User: The target is a ribosome-associated protein from Peptococcaceae.

Target sequence: MTEKIRVPFRVKVQSEIRLDQFLKWANVSGSGGQSKMMIQSGMVKVNHVVETRRGKMLKDNDLVEVEGAGSFLVCQEV

Starting minibinder: SAEERLRLIEAMLEMIQRMNQKQNQKFWKQLADLEAELAAASSSSERAKLKFRRRMARIFAHKIARQFMDMLNMLQAMEEAVQAALQ

A model of the two together, with the target as the first chain:
């Protein structure tokens, strides 16, 4: 029985954002090049599915999981 | 003041985010190096040792990331509570 629920860190964004831009914005990666490598290496999941497209457009309430870094919730400001 | 508390919380959030980012960069680099060694390994004994090291690196990285995420979640909850009090 999974007893612990991992609470994602909520990341506020003002508009639609690409996955690679989001990783930089959330301070998960330090550069666009690092974001690209992390995504294309299969280290990143969007809504529990591995995403390898760095240009994937993220929507409000998308969950971004990064191996070794944690879980981040996209919170689009209204 | 509440405004000073918010500034302190934001500074702490940034610090923990930077620490998490640096640790993840170290993990990614370690993993990349181990994958390269695995691709070059010629014996089953060497491959087994490298696979064990890869597993340990992942376990360690998950543990550290969980600690950073717990701190980030706590700080975010504190930030939201102070912001709500200012409303």
């Amino acid at each position: 029985m999974t007893e612990k629920i991992r609470v994602p860190f909520r990341v506020k964004v003002q508009s639609e954002i690409r996955l690679d831009q989001f990783l930089k914005w959330a301070n998960v990666s330090g550069s666009g090049g690092q974001s690209k490598m992390m995504i294309q290496s299969g280290m990143v999941k969007v809504n529990h599915v591995v995403e390898t497209r760095r240009g994937k457009m993220l929507k409000d309430n998308d969950l971004v999981e990064v191996e070794g870094a944690g879980s981040f919730l996209v919170c689009q400001e209204v | 003041s509440a405004e000073e508390r918010l500034r302190l919380i934001e500074a702490m959030l940034e610090m923990i985010q930077r620490m998490n980012q640096k640790q993840n960069q170290k993990f990614w680099k370690q993993l990349a190096d181990l994958e390269a060694e695995l691709a070059a390994a010629s014996s089953s004994s060497e491959r087994a040792k490298l696979k064990f090291r890869r597993r340990m690196a992942r376990i360690f990285a998950h543990k550290i990331a969980r600690q950073f995420m717990d701190m980030l979640n706590m700080l975010q909850a504190m930030e939201e509570a102070v912001q709500a009090a200012l409303q």

Reply: All structures and outcomes here are inferred from computer predictions, not measured.

User: In the first trial, is the binder predicted to bind worse after E14R+Q25S?

Reply: No, it is predicted to bind better, and this becomes the parent sequence. Both mutations are in helix 1. Position 14 makes no steady contact either way. Ser25 keeps Gln25's hydrogen bond to target Gln34 but loses its packing, and binder Gln21 loses its bond to the backbone of target Asn27. A short polar residue seems sufficient at 25, but the contacts don't explain the gain.

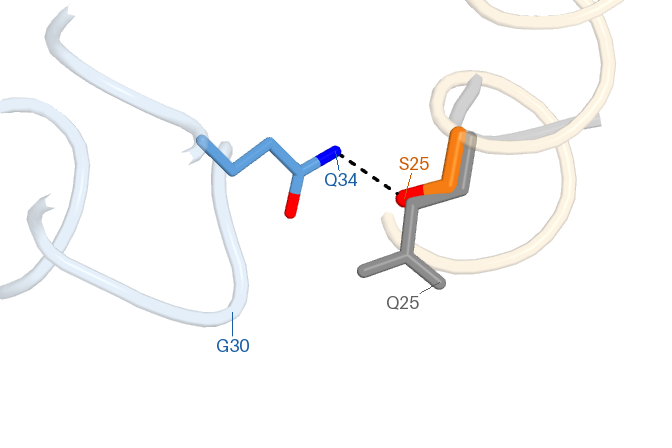
Q25S beside target Gly30 and Gln34, with the old side chain gray, the new one orange and target residues blue. The close-ups each come from a single predicted structure, whose polar contacts are dashed; the text follows the consensus of the predictions, so the two can differ.

User: Is N24A+W28F+M69Q predicted to be favourable?

Reply: Yes, favourable, and this is the new parent sequence. In helix 1, Ala24 still rests on target Ala69, without Asn24's hydrogen bonds to the backbone of Glu67 and Gly68. Phe28 covers target Met37, Met38 and Met43 as tryptophan did, so a smaller ring appears enough for that greasy patch. In helix 2, Gln69 trades packing on target Phe9, Gly70 and Phe72 for a hydrogen bond to Ser71's backbone. No single mutation can be credited.

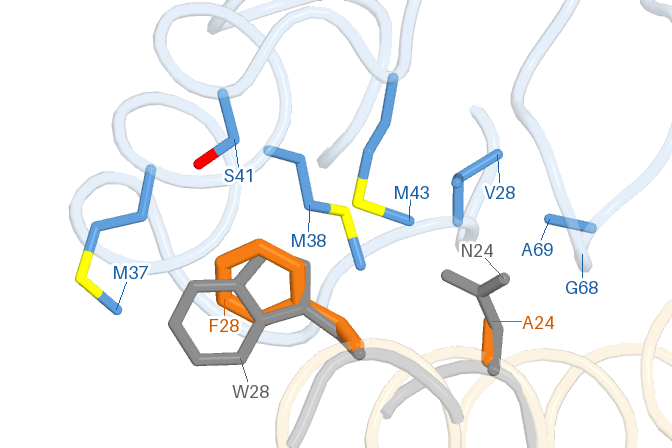
W28F and N24A near target Met37, Met38, Met43 and Ala69.

User: My colleague expects L13I+A61G+H62N to bind more poorly than the parent sequence. Do the predictions agree?

Reply: No, predicted binding is comparable, so the parent sequence stays. In helix 1, Ile13 only grazes target Phe9, where leucine packed. In helix 2, Gly61, like alanine, just brushes target Gly68. Asn62 keeps histidine's hydrogen bond to target Glu67 and swaps its packing for a bond to Gly68's backbone. Small losses and gains may cancel.

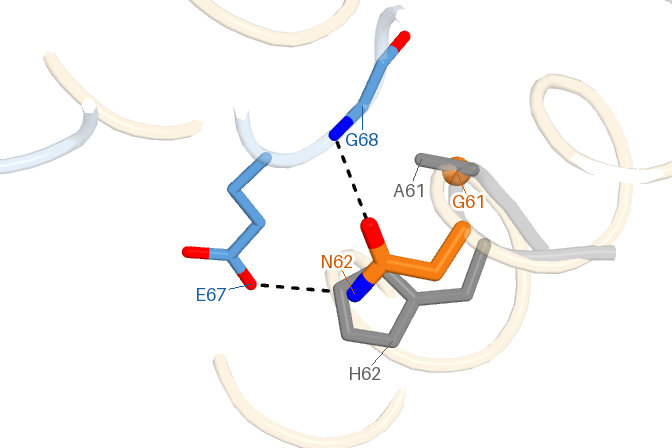
H62N and A61G beside target Glu67 and Gly68.

User: Is modelled binding worse after A24P+F27Y+F28H?

Reply: Yes, it is predicted to be far worse, and the binder sits differently. These helix 1 positions all lose their target contacts: Ala24 with Ala69, Phe27 with Met43, Glu67 and Gly68, and Phe28 with the methionines. Proline may distort the helix, and more polar rings probably suit the greasy surface less.

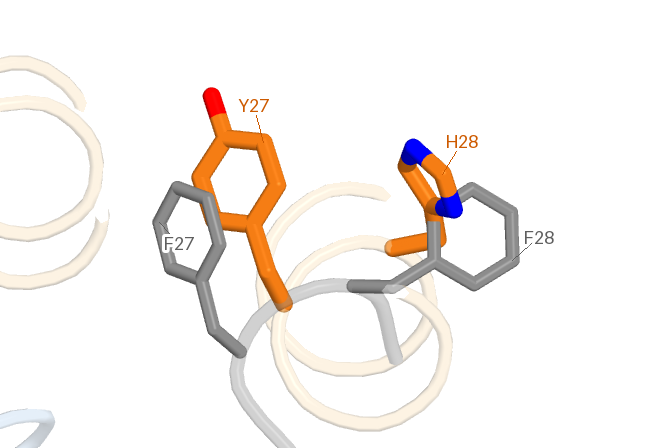
F28H and F27Y in superimposed designs, with no target residues drawn.

User: Do the predictions favour R55K+A85L?

Reply: They are neutral, and the parent sequence is kept. Neither helix 2 position holds a steady target contact before or after, which probably explains the tolerance.

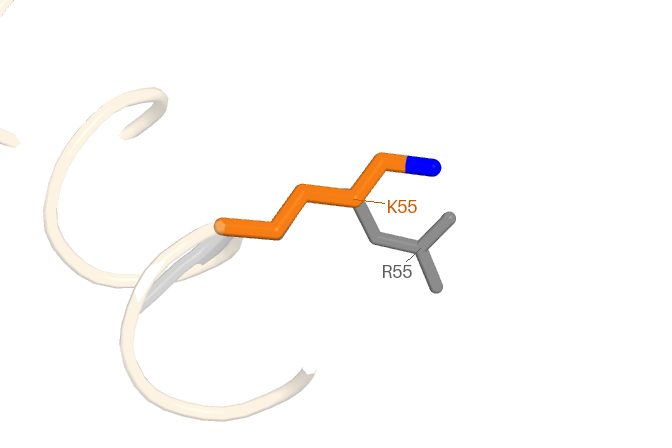
R55K, with no target residues drawn.

User: Is R58H+R66D expected to bind more poorly, as my colleague thinks?

Reply: Yes, it is predicted to bind worse. In helix 2, His58 still packs on target Glu67, but a hydrogen bond replaces arginine's salt bridge. Asp66 forms a salt bridge with target Arg6, where Arg66 faced a like charge. The lost charge pair may matter more than the new one, though neither mutation is tested alone.

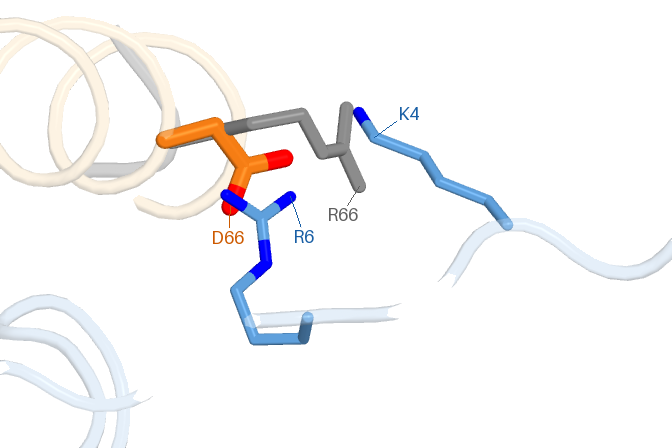
R66D near target Lys4 and Arg6.

User: Does F27I+N73L make a worse binder in the predictions?

Reply: Yes, predicted binding is worse. In helix 1, Ile27 loses the ring's packing on target Met43, Glu67 and Gly68, while binder Ala24 and His62 also lose their contacts. In helix 2, Leu73 packs on target Val7 and Phe9 instead of hydrogen bonding to Val7's backbone. The wider losses suggest that Phe27 helps seat its neighbours.

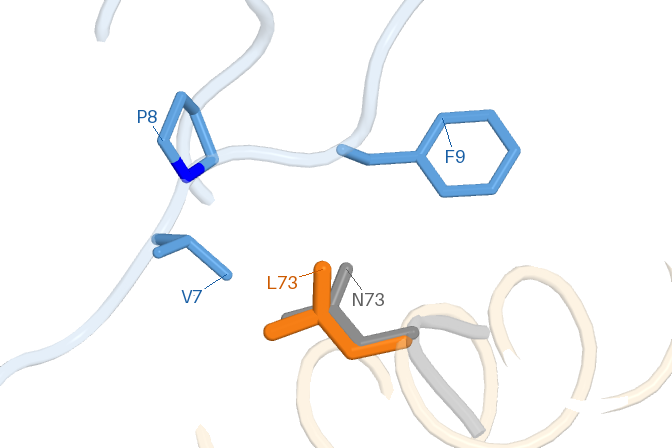
N73L beside target Val7, Pro8 and Phe9.

User: Is A65S+Q69N+E80A a favourable change for predicted binding?

Reply: No, it is predicted to be unfavourable. In helix 2, Ser65 lies against target Gly68 and Ala69 as alanine did. Asn69 keeps the bond to target Ser71's backbone and adds one to Ala69's. However, Ala80 loses the salt bridge to target Arg10, and binder His62 loses its hydrogen bond to target Glu67. The new backbone bonding apparently does not compensate.

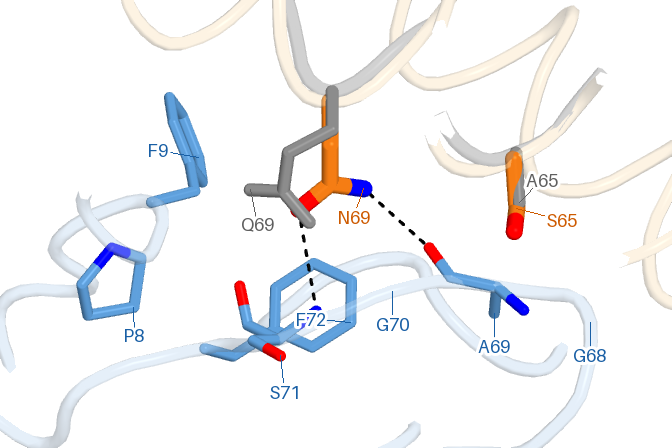
Q69N and A65S along target Gly68, Ala69, Gly70 and Ser71.

User: My colleague suspects H62N+N73V binds more poorly. Is that the prediction?

Reply: No, computed binding is comparable, and the parent sequence stands. In helix 2, Asn62 leaves target Glu67 and bonds to Gly68's backbone. Val73 replaces the hydrogen bond to target Val7's backbone with packing on Val7 and Phe9, while binder Gln69 picks up a bond to that backbone. Position 73 seems to accept a nonpolar residue, pointing suspicion at F27I in the earlier pair.

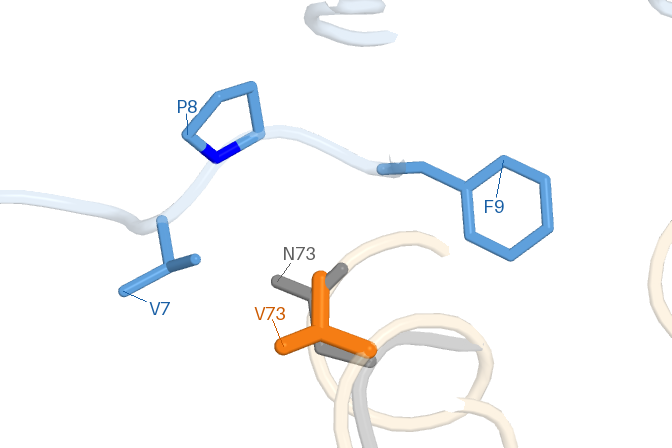
N73V beside target Val7, Pro8 and Phe9.

User: Is predicted binding worse after F27N+Q69T+L72V than with the parent sequence?

Reply: Yes, it is predicted to be far worse, with no reliable placement on the target. The mutations remove helix 1's ring against target Met43 and shorten the helix 2 side chains that reach target Ser71 and Phe9. Threonine and valine also suit helices less well, so several causes are plausible.

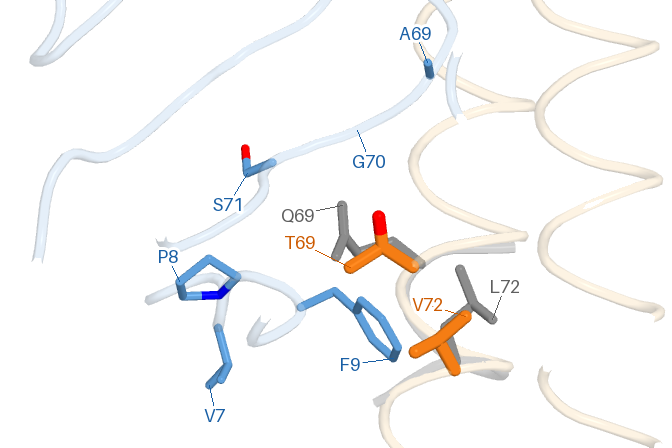
Q69T and L72V overlaid on the parent complex near target Phe9, Gly70 and Ser71.

User: Is L13Y+Q17N+A61N computed to be favourable?

Reply: No, it is strongly unfavourable in the prediction, which settles on no clear binding arrangement. In the parent sequence, helix 1's Leu13 packs on target Phe9 and Gln17 hydrogen bonds to target Asn27, while helix 2's Ala61 skims target Gly68. Tyr13 and Asn61 may be too bulky, and Asn17 too short.

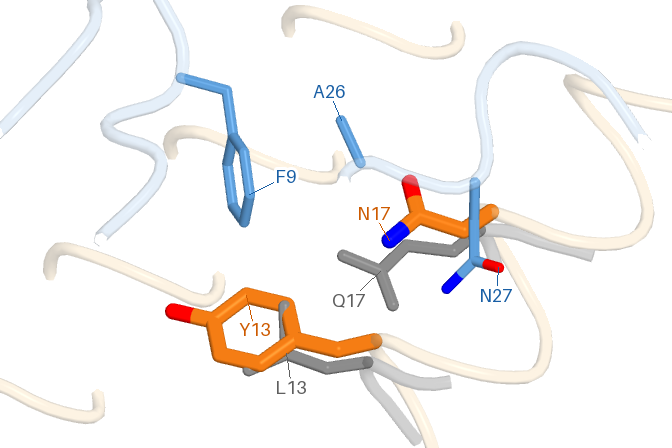
Q17N and L13Y near target Phe9, Ala26 and Asn27.

User: Would the predictions back my colleague's view that A24F+F27Y+F28Q binds more poorly?

Reply: Yes, predicted binding is far worse. These helix 1 positions lose their hold on target Ala69 and the surface around Met43, and binder His62 lets go of target Glu67. A ring at 24 may crowd the space alanine fits, while glutamine at 28 is probably a poor partner for methionines.

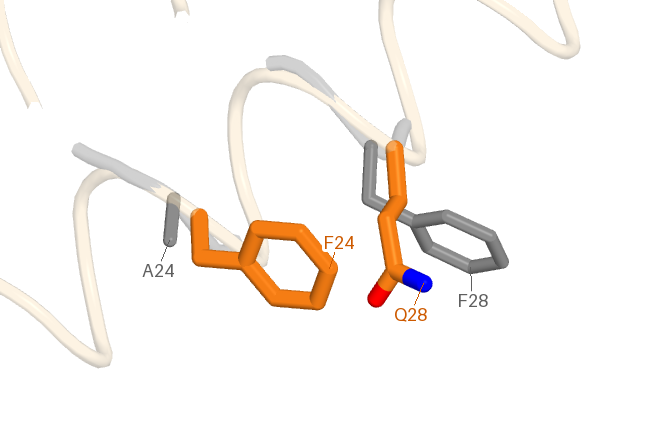
F28Q and A24F in superimposed designs, with no target residues drawn.

User: Is the binder expected to be worse after F28D+H62T+L72M?

Reply: Yes, it is predicted to bind far worse, in a different orientation. Helix 1's Asp28 loses the target methionines, while in helix 2, Thr62 loses target Glu67 and Met72 loses target Phe9. Burying a charge against methionines is costly, making Asp28 a likely but unproven contributor.

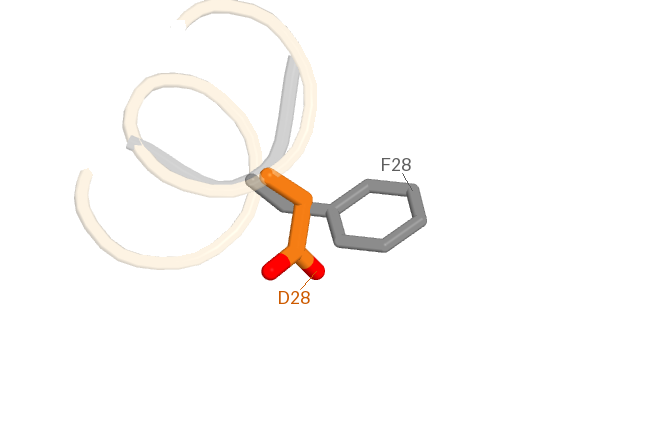
F28D in superimposed designs, with no target residues drawn.

User: Does N20S+L31M+A61S come out as favourable?

Reply: No, it is predicted to be strongly unfavourable. In helix 1, Ser20 loses asparagine's hydrogen bond to the backbone of target Ala69, perhaps for lack of reach. Met31 loses leucine's faint contact with target Met43 and Glu67, while helix 2's Ser61 still grazes target Gly68. Binder Gln21 also loses its bond to target Ser29's backbone, and Ala24 its packing. Asn20 may help hold helix 1 in place.

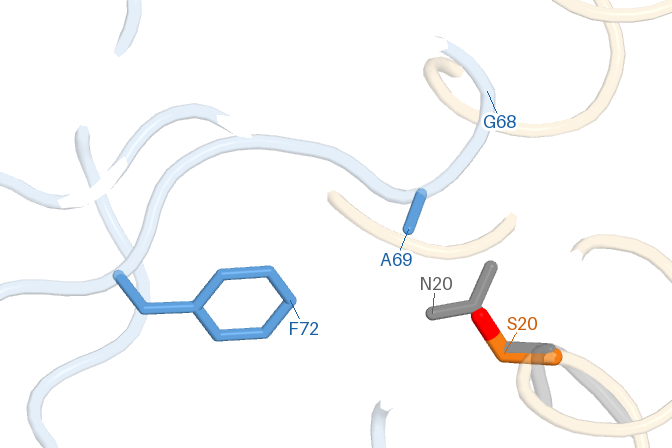
N20S near target Gly68, Ala69 and Phe72.

User: My colleague thinks A65Y+Q76I+E80R binds more poorly. Is that predicted?

Reply: Yes, modelled binding is far worse, and no dependable complex emerges. In helix 2, tyrosine probably cannot fit where Ala65 meets target Gly68 and Ala69. Isoleucine cannot reproduce Gln76's hydrogen bond to the backbone of target Arg10, and Arg80 would put a like charge where Glu80 pairs with that arginine.

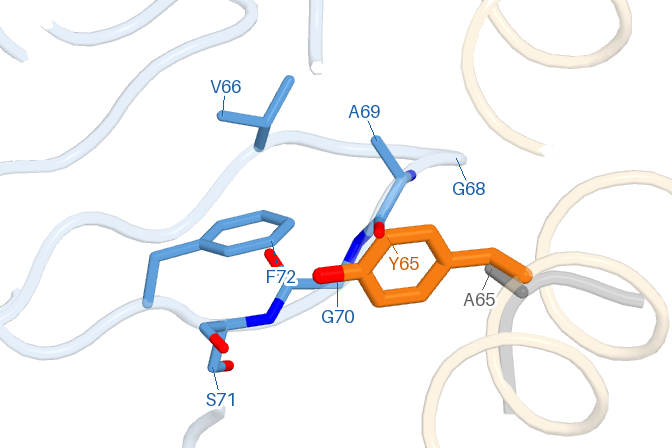
A65Y overlaid on the parent complex near target Gly68, Ala69 and Gly70.

User: Is computed binding worse after R66E+Q69M+N73V?

Reply: No, it is predicted to be about the same, so the parent sequence remains. In helix 2, Glu66 turns repulsion from target Arg6 into a salt bridge. Met69 packs on target Phe9, Ala69, Gly70 and Phe72, and Val73 on Val7 and Phe9, replacing the backbone bonds to Ser71 and Val7. This stretch seems to accept either packing or hydrogen bonding, and the new charge pair brings no net gain in this combination.

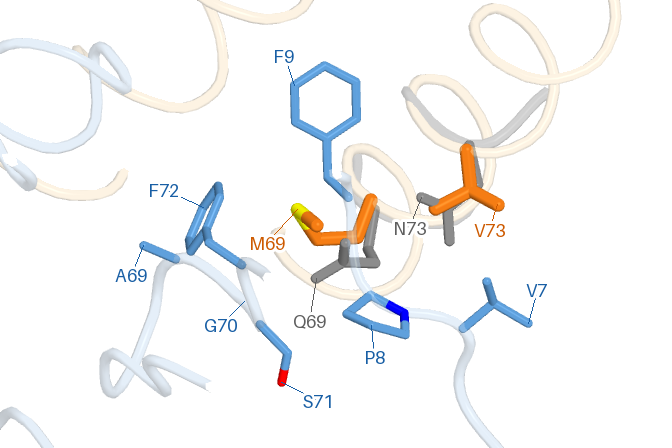
Q69M and N73V near target Val7, Phe9, Gly70, Ser71 and Phe72.

User: Is N20L+F27I+R58Q predicted to be a favourable change?

Reply: No, it is predicted to be strongly unfavourable, with the binder's position left unresolved. In helix 1, leucine cannot make Asn20's bond to target Ala69's backbone, and Ile27 lacks the ring that covered target Met43. In helix 2, Gln58 gives up the charge that paired with target Glu67. These losses probably compound.

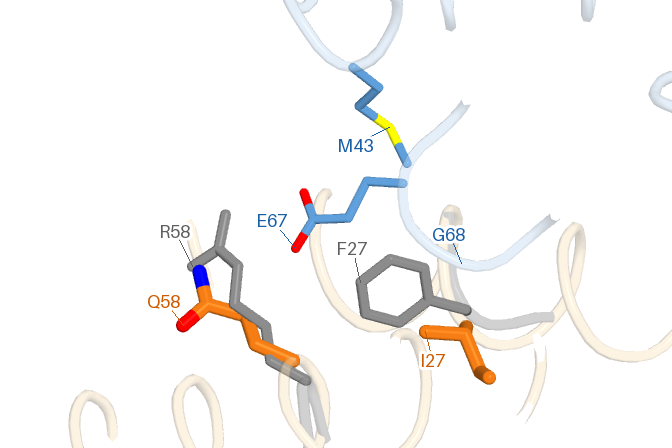
F27I and R58Q overlaid on the parent complex near target Met43, Glu67 and Gly68.

User: Which design is best overall, and what does this target want?

Reply: The best carries E14R+N24A+Q25S+W28F+M69Q and is predicted to bind far better than the start, with a confidently modelled interface.

Final sequence: SAEERLRLIEAMLRMIQRMNQKQASKFFKQLADLEAELAAASSSSERAKLKFRRRMARIFAHKIARQFQDMLNMLQAMEEAVQAALQ

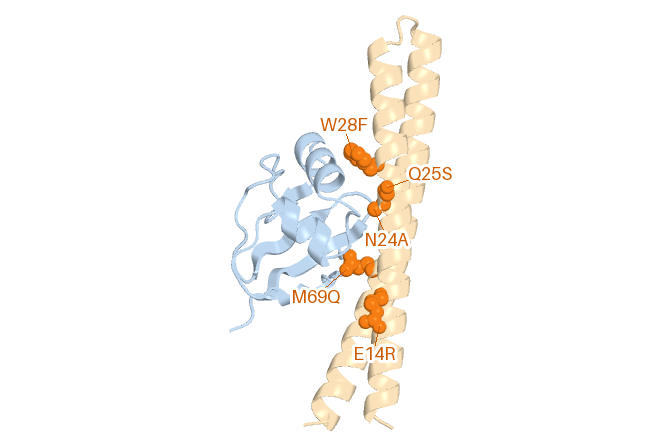
The final complex, with the target pale blue, the binder pale orange and side chains that differ from the start as orange spheres.

The predictions favour nonpolar rings at binder positions 27 and 28, against the target's methionine patch, and leucines at 13 and 72, against target Phe9. They favour small residues at binder positions 24, 61 and 65, close to target Gly68 and Ala69. The preferred polar pairings are binder Asn20 and Gln76 with the backbones of target Ala69 and Arg10, and binder Arg58 and Glu80 with the opposite charges of target Glu67 and Arg10.

Binder positions 62, 66, 69 and 73 appear more accommodating. Since the mutations come in groups, these preferences are inferences, but the predictions argue against polar or charged residues at 28, replacing Phe27 or Asn20, adding bulk at 24 or 65, and breaking the salt bridges at 58 and 80.